# Reshaping a nanobody against a putative nucleotidyltransferase

A leucine on a helix of our target, a putative nucleotidyltransferase, offered a greasy knob for a nanobody to close around. Every structure and binding outcome here was computed, and none was checked by experiment.

Our target: MQEKNRIYRARKALDNIVNRLEQDYDPEQIILFGSYAYGNPTEESDLDLLIVKDTAEPVLARWTRVRKLVSDLRKGIAFSPVIITPSELKNRLEKRDPFFEEIIRRGKKLYVRQGIKPA

Our starting nanobody: QVQLQESGGGLVQPGGSLRLSCAASGFTINEYPMYWVRQAPEKGLEWVSTIDSGGGTTYYKDSVKGRFTVSRDNAKNTLYLQMNSLKPEDAAQYYCARLPDYSPGYRLEIYRGQGTQVTVSS

Structure prediction before any mutation:
């Protein structure tokens, strides 16, 4: 399989994943980062998503839930979600965590929820 | 070097009990959130329980709440999962897990052992 053909399939899988997460997980934001956002993806590159979701679940619980929700959509493409709450993200940015700072600066926002927060 | 060793699995009838152990080395177990996860055939990895660092706040998947109890013995550097009222759907390979301190490349990598098999059959 040629590398460009796999990259096209990965971007189509990404669209399907984002749509599924919007409907069935209801995150606040989904941000693409890593090689598919600002690098040169290869056939071994992961689809790297930062998913901002207000949840009380522990980190591994979030990870397993998200991977299960989209498992049928990956089509053999590696998928590496990072699921963080709005308050955790705020704390990381206040501490100048270089990983999250780069994602916010260079990442591609694929989904941002619009709405009015209840009081 | 972080190492985890699970034990205590086995064959049990529905309604039975098992106690899983996880011996940790290379780190101090109460300084990290510790996880129990499981994997059944044809299914992905499933979160079961968490015990947080320090004070030991516990969390459970809804389907095991009230039946499973996670705990740790800091002096033995060991994590436990007490499983009561076992059901066929609890059959799986069980792993204890810890997250790395820093995960460059944002991939979720977990430290875990080889696991211990829990089989529930009538």
């Amino acid at each position: 399989m040629q590398e460009k053909n796999r990259i096209y399939r990965a971007r189509k899988a990404l669209d399907n994943i984002v749509n599924r997460l919007e409907q069935d997980y209801d995150p606040e934001q989904i941000i693409l980062f890593g090689s598919y956002a600002y690098g040169n993806p290869t056939e071994e590159s992961d689809l790297d998503l930062l998913i901002v979701k207000d949840t009380a679940e522990p980190v591994l619980a979030r990870w397993t839930r998200v991977r299960k929700l989209v498992s049928d959509l990956r089509k053999g493409i590696a998928f590496s979600p990072v699921i963080i709450t709005p308050s955790e993200l705020k704390n990381r940015l206040e501490k100048r965590d270089p990983f999250f700072e780069e994602i916010i600066r260079r990442g591609k926002k694929l989904y941002v929820r619009q709405g009015i927060k209840p009081a | 070097q972080v190492q985890l060793q699970e034990s205590g699995g086995g064959l049990v009838q529905p309604g039975g009990s098992l106690r899983l152990s996880c011996a940790a080395s290379g780190f101090t177990i109460n300084e990290y959130p510790m996880y129990w996860v499981r994997q059944a055939p044809e299914k992905g990895l499933e979160w079961v329980s968490t015990i947080d660092s320090g004070g030991g706040t516990t969390y459970y998947k809804d389907s095991v709440k009230g039946r499973f109890t996670v705990s740790r013995d800091n002096a033995k550097n060991t994590l436990y999962l007490q499983m009561n009222s076992l059901k066929p759907e609890d059959a799986a390979q069980y792993y204890c897990a810890r997250l790395p301190d820093y995960s460059p490349g944002y991939r979720l990598e977990i430290y875990r052992g080889q696991g211990t098999q829990v089989t529930v059959s009538s």

That leucine was the target's Leu60, with residues numbered sequentially along each chain rather than by an antibody scheme. We compared each mutant with the best design so far, the parent sequence.

## R107H/I110L

We began in the binder's CDR3, where Arg107 lay against target Asp46 and Ile110 against target Leu60. These mutations left a roughly equal predicted binder and were not kept. His107 had no lasting contact, while Leu110 still met Leu60, suggesting that either aliphatic side chain could serve.

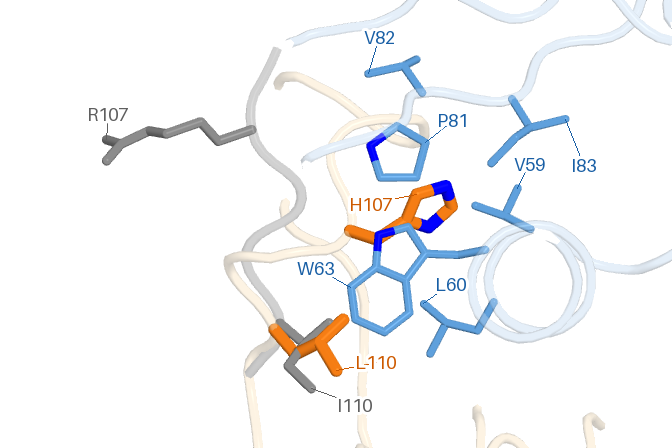
R107H/I110L near target Leu60 and Trp63, with the old binder overlaid on the new pose, old side chains gray, new ones orange and target residues blue. Here and below, any dashes link polar atoms that lie close in one sampled model; only those that persist from model to model count as bonds in the text.

## Y35I

In CDR1, binder Tyr35 touched target Pro58 and Leu60 and hydrogen-bonded to the backbone of Val59 between them. The predicted advantage went to the parent sequence, by a wide margin. The mutant had no reliable pose, plausibly because isoleucine lacks both tyrosine's reach and its hydroxyl.

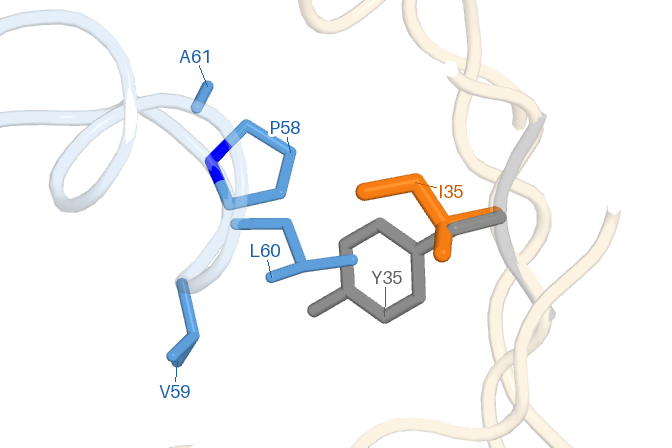
Y35I overlaid on the earlier pose, beside target Pro58, Val59 and Leu60.

## Y59A/A97L

Binder Tyr59, in CDR2, rested on target Pro58, while binder Ala97, at the base of CDR3, grazed target Leu60. This pair made the binder far inferior in predicted binding. With no dependable pose, we could not tell whether lost packing or added bulk was responsible.

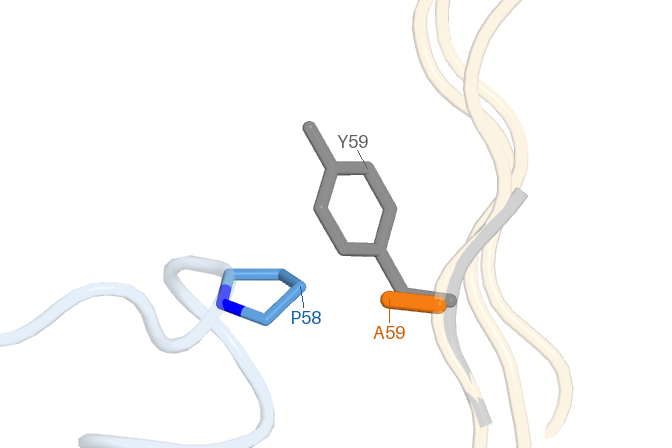
Y59A overlaid on the earlier pose, beside target Pro58.

## Y59R/E109K

Here the binder's tyrosine on target Pro58 became arginine, and Glu109, a CDR3 residue without a steady partner, became lysine. In silico, affinity rose, and this became the parent sequence. Arg59 still packed against Pro58, and binder Arg107 gained a salt bridge to target Asp46. Extra positive charge may have suited the target's nearby acidic residues, though neither mutation was tested alone.

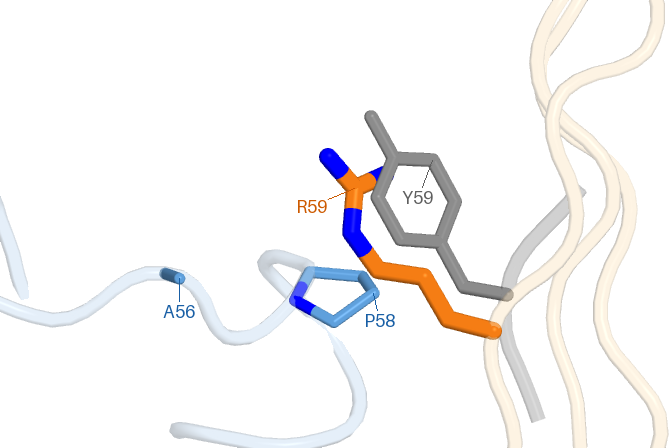
Y59R beside target Ala56 and Pro58.

## A97L

Next, binder Ala97, at the edge of target Leu60, was enlarged on its own. The predicted outcome was a decline in binding. Leu97 packed against Leu60, and CDR3 gained contacts farther along, but binder Leu99 and Ile110 lost that leucine, and binder Tyr35 lost target Pro58. The bulk apparently displaced better packing.

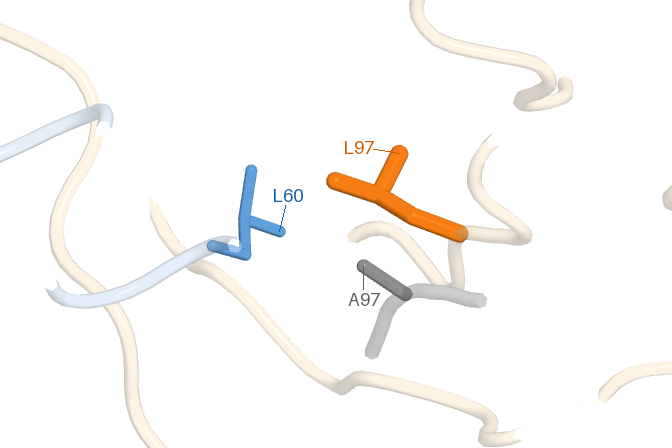
A97L beside target Leu60.

## Y35K

Lysine replaced binder Tyr35, whose side chain lay along target Pro58, Val59 and Leu60. That left a much weaker predicted binder, which could not be placed with confidence. A flexible, charged side chain was probably a poor substitute for a ring against this nonpolar patch.

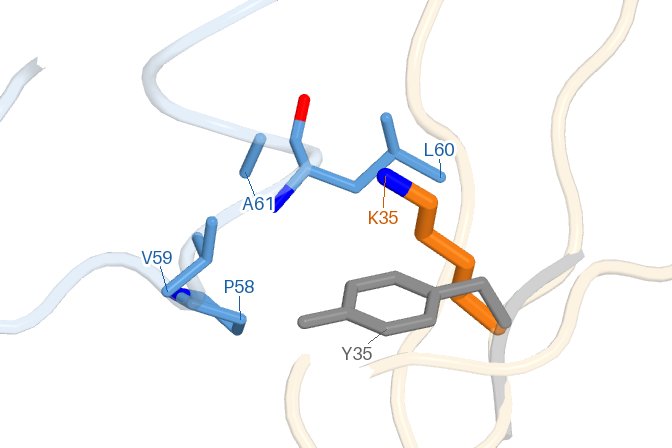
Y35K overlaid on the earlier pose, near target Pro58 through Ala61.

## I29V/L99P

Binder Ile29, in CDR1, had no regular target contact, whereas Leu99, in CDR3, covered target Val59 and Leu60. The prediction heavily favored the parent sequence, and no convincing pose emerged. Proline could have removed packing and distorted the loop, although I29V may have contributed.

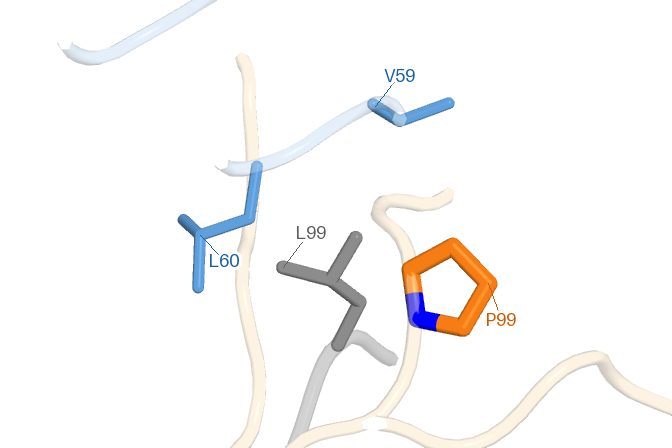
L99P beside target Val59 and Leu60.

## Y35I in the Y59R/E109K background

Isoleucine again replaced binder Tyr35, which still held target Pro58, Leu60 and the Val59 backbone. Modelled binding was far inferior to that of the parent sequence. The pose was again uncertain, so the added positive charge apparently could not compensate for the tyrosine.

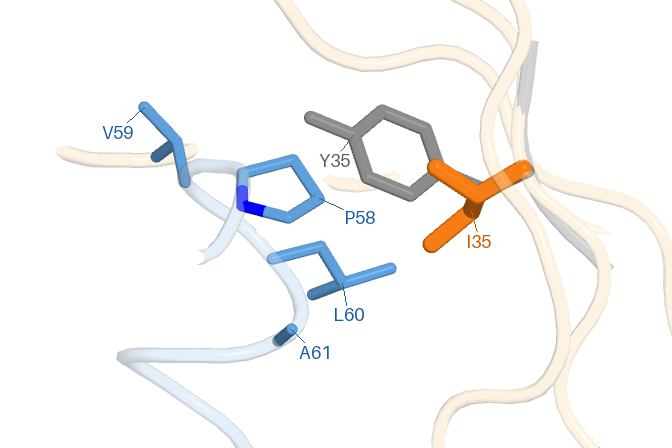
Y35I beside target Pro58 through Ala61.

## P104G/L108V

In the binder's CDR3, Pro104 brushed target Phe99, and Leu108 leaned on target Trp63. Computed affinity went up, and both mutations were carried forward.

Val108 kept Trp63, and Gly104 just reached target Arg92. Their neighbors changed more: binder Ser103 met target Phe99, and binder Tyr106 met target Val59 and Ile84, although binder Arg107 lost its salt bridge to target Asp46. A freer backbone, a smaller side chain or both may have let the loop settle onto this hydrophobic surface.

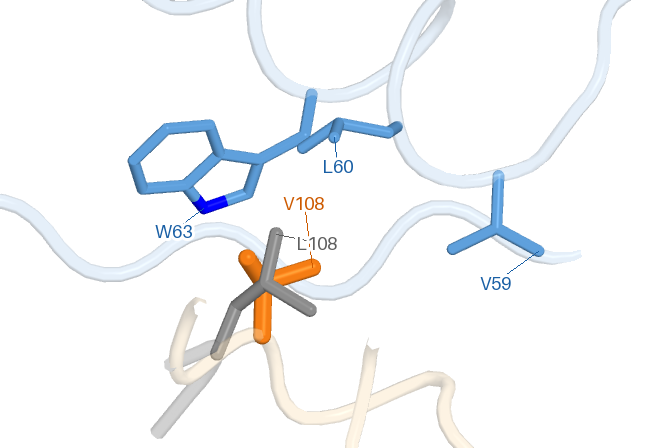
L108V beside target Val59, Leu60 and Trp63.

## S103H

Binder Ser103, now against target Phe99, became histidine. The result was a predicted improvement in binding, and a new parent sequence. His103 kept Phe99 and added packing and a hydrogen bond to target Asp97, while binder Tyr106 lost a hydrogen bond to target Glu88. A polar ring plausibly suited a spot between an aromatic residue and an acid.

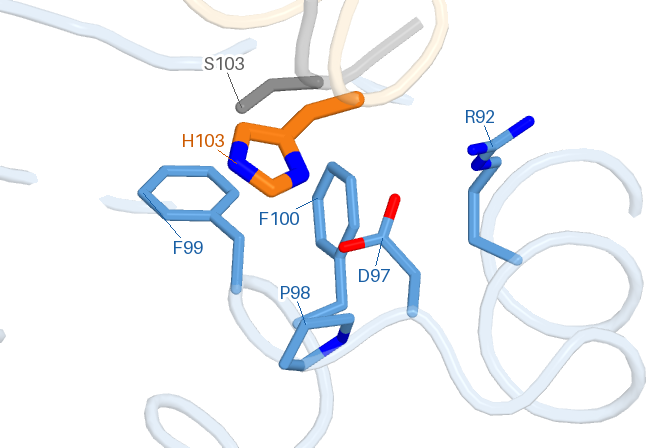
S103H near target Arg92, Asp97 and Phe99.

## D52E/R59Y

In the binder's CDR2, Asp52 had no stable target contact, while Arg59 touched target Pro58 and hydrogen-bonded to the backbone of target Ala56. These mutations left a far weaker binder in the model. Tyr59 kept Pro58 without the hydrogen bond, and Glu52 found no partner. Binder His103 and Ile110 also lost packing on target Asp97 and Trp63, respectively. Either mutation could have shifted the fit.

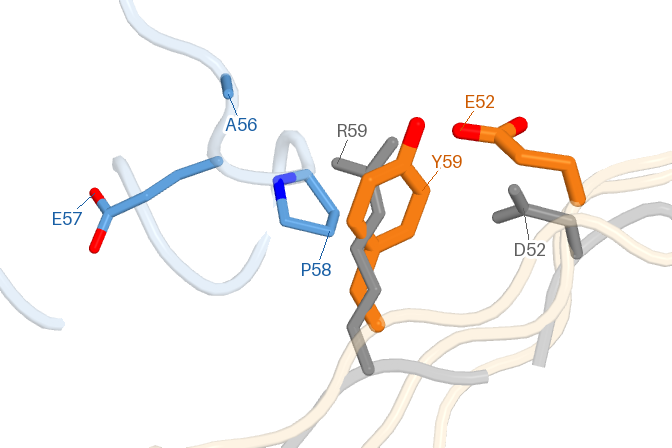
D52E/R59Y near target Ala56, Glu57 and Pro58.

## S53A/P100S

Neither Ser53 in the binder's CDR2 nor Pro100 in its CDR3 consistently touched the target. The predicted advantage went to the mutant, which became the parent sequence. The new residues also stayed clear, but binder Tyr35 gained a hydrogen bond to the target's Leu60 backbone, while binder His103 lost packing on target Asp97. The benefit was presumably indirect, through loop shape.

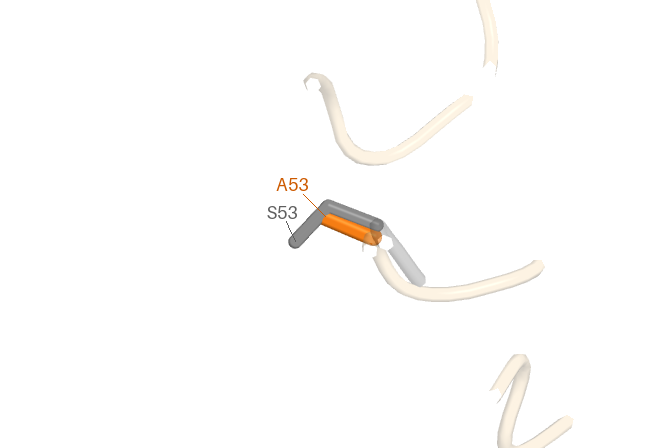
S53A, with no target residue close enough to draw.

## Y35K in the updated parent sequence

Binder Tyr35 now bonded to the backbones of both target Val59 and Leu60, and lysine replaced it once more. Predicted binding was greatly inferior, with no trustworthy pose. Lysine can donate hydrogen bonds, but probably lacked the rigid, flat shape needed here.

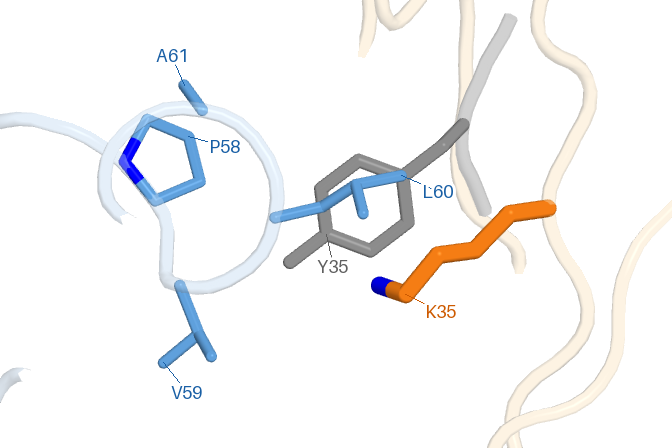
Y35K beside target Pro58, Val59 and Leu60.

## L99Y

Binder Leu99, seated on target Val59 and Leu60, became tyrosine. In silico, affinity fell sharply, and the mutant found no well-defined position on the target. The longer ring with its polar tip likely did not fit the leucine's space.

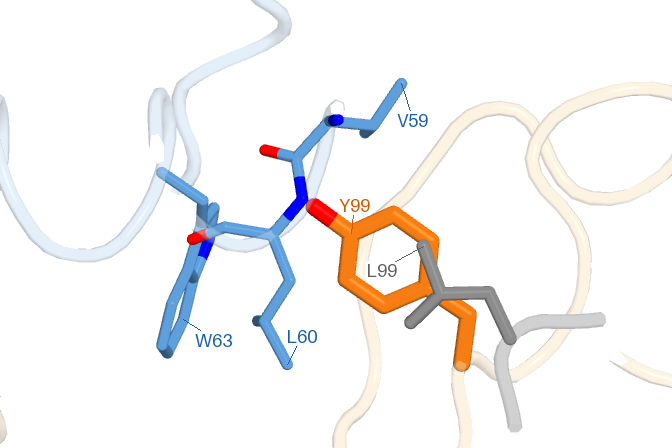
L99Y near target Val59, Leu60 and Trp63.

## R59I/Y106A

Binder Arg59 lay on target Pro58, while binder Tyr106 spanned target Val59, Ile84, Glu88, Arg92 and Phe100. Changing both brought a steep decline in predicted binding. Ile59 only skimmed Pro58, Ala106 retained just Phe100, and binder Tyr35 lost both backbone hydrogen bonds. Removing the ring probably left a hollow, though R59I may have shared the blame.

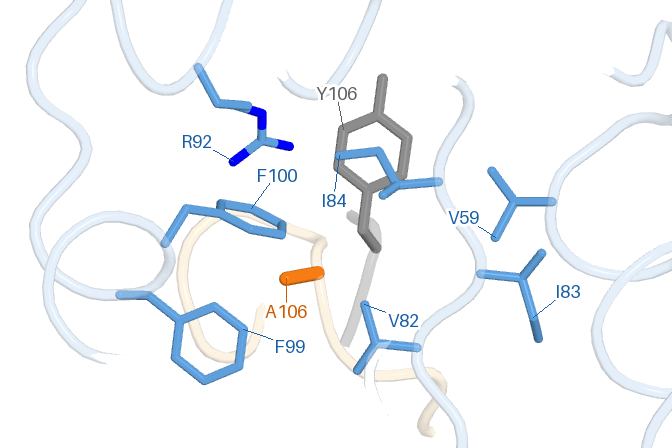
Y106A near target Val59, Ile84, Arg92 and Phe100.

## Y35F/Y106W

Two binder tyrosines became other aromatics: Tyr35, bonded to the target backbone, and Tyr106, stretching from target Val59 to Arg92. The computed advantage lay strongly with the parent sequence. Phe35, lacking the hydroxyl, lost both hydrogen bonds and kept only target Leu60, while Trp106 kept every partner except Arg92. That hinted at the hydroxyl's importance without isolating it.

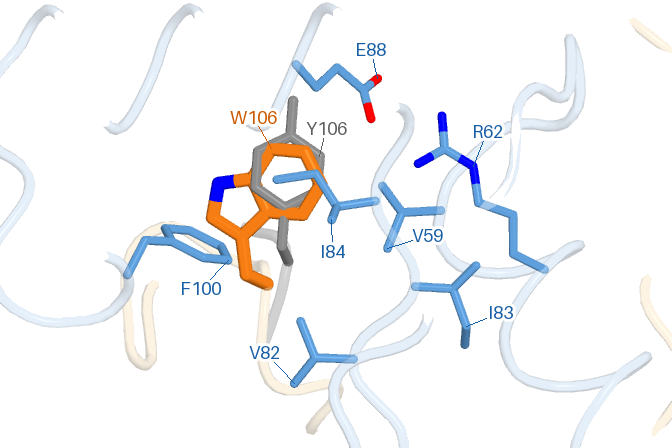
Y106W near target Val59, Ile84, Glu88 and Phe100.

## L99I

Binder Leu99, on target Val59 and Leu60, was exchanged for its isomer. This made the binder inferior in predicted binding. Ile99 kept both contacts, although binder Tyr106 lost target Arg92. The contacts explained little, but alongside the proline and tyrosine mutants, this suggested that leucine's particular shape mattered.

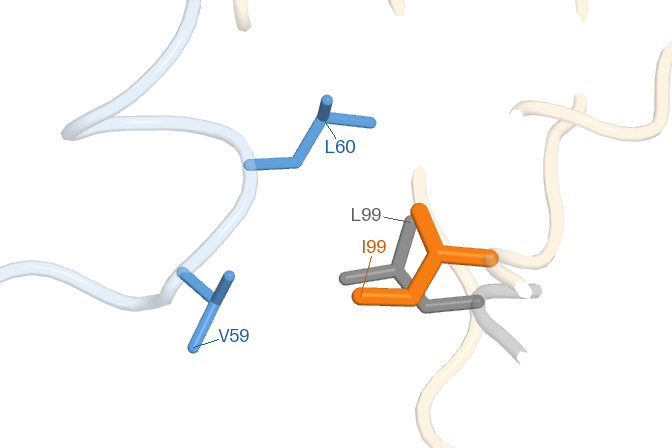
L99I beside target Val59 and Leu60.

## R59Y/Y102G

Binder Arg59 rested on target Pro58, and Tyr102 in CDR3 had no persistent contact. Computed affinity was about unchanged, so the parent sequence stayed. Tyr59 kept Pro58, Gly102 remained unengaged, and binder His103 regained packing on target Asp97. Tyrosine was tolerable here, which cast suspicion on D52E in the earlier pair, though the backgrounds differed.

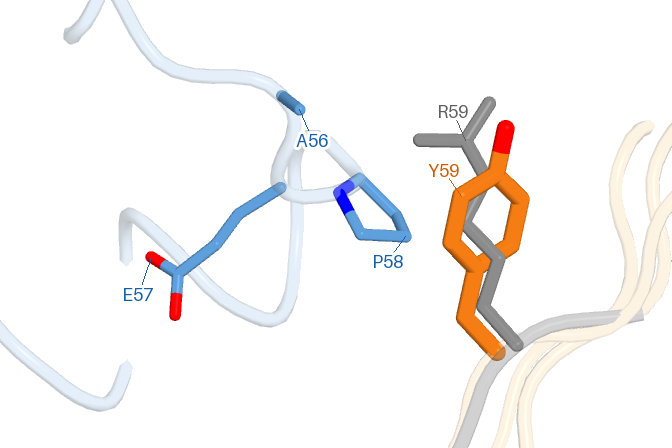
R59Y near target Ala56, Glu57 and Pro58.

## What this target wanted

The best design carried S53A/Y59R/P100S/S103H/P104G/L108V/E109K: QVQLQESGGGLVQPGGSLRLSCAASGFTINEYPMYWVRQAPEKGLEWVSTIDAGGGTTRYKDSVKGRFTVSRDNAKNTLYLQMNSLKPEDAAQYYCARLSDYHGGYRVKIYRGQGTQVTVSS

Its predicted binding was far better than the starting nanobody's, and its interface was modelled with confidence.

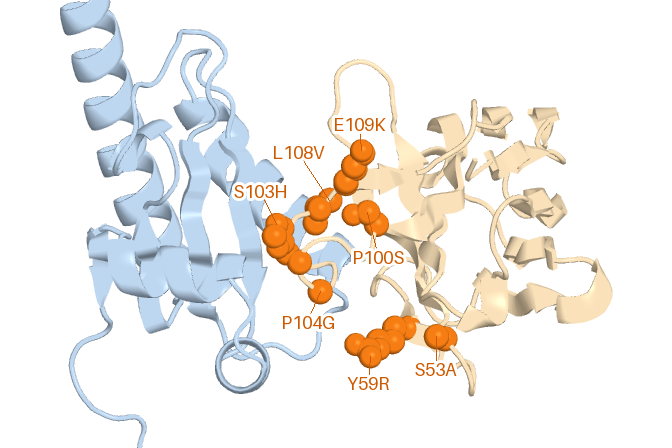
The final complex, with the target pale blue, the binder pale orange and the changed side chains as orange spheres.

The predictions favored a hydrophobic collar around the target's Pro58, Val59 and Leu60. The binder supplied it with Val37, Trp47, Thr50 and Ile110, a leucine at 99, and a tyrosine at 35 that also hydrogen-bonded to the target backbone. Binder position 59 seemed to need enough reach to cover target Pro58, as arginine or tyrosine had.

Along the binder's CDR3, they favored His103 against target Phe99, Tyr106 across the patch around target Ile84 and Phe100, and Val108 on target Trp63, with Arg107 forming a salt bridge to target Asp48. Both proline replacements came in beneficial pairs, so residues with little direct contact were worth varying. The predictions argued against replacing binder Tyr35 or Leu99, against crowding binder position 97 with leucine and, less certainly, against altering binder Tyr106 or Asp52.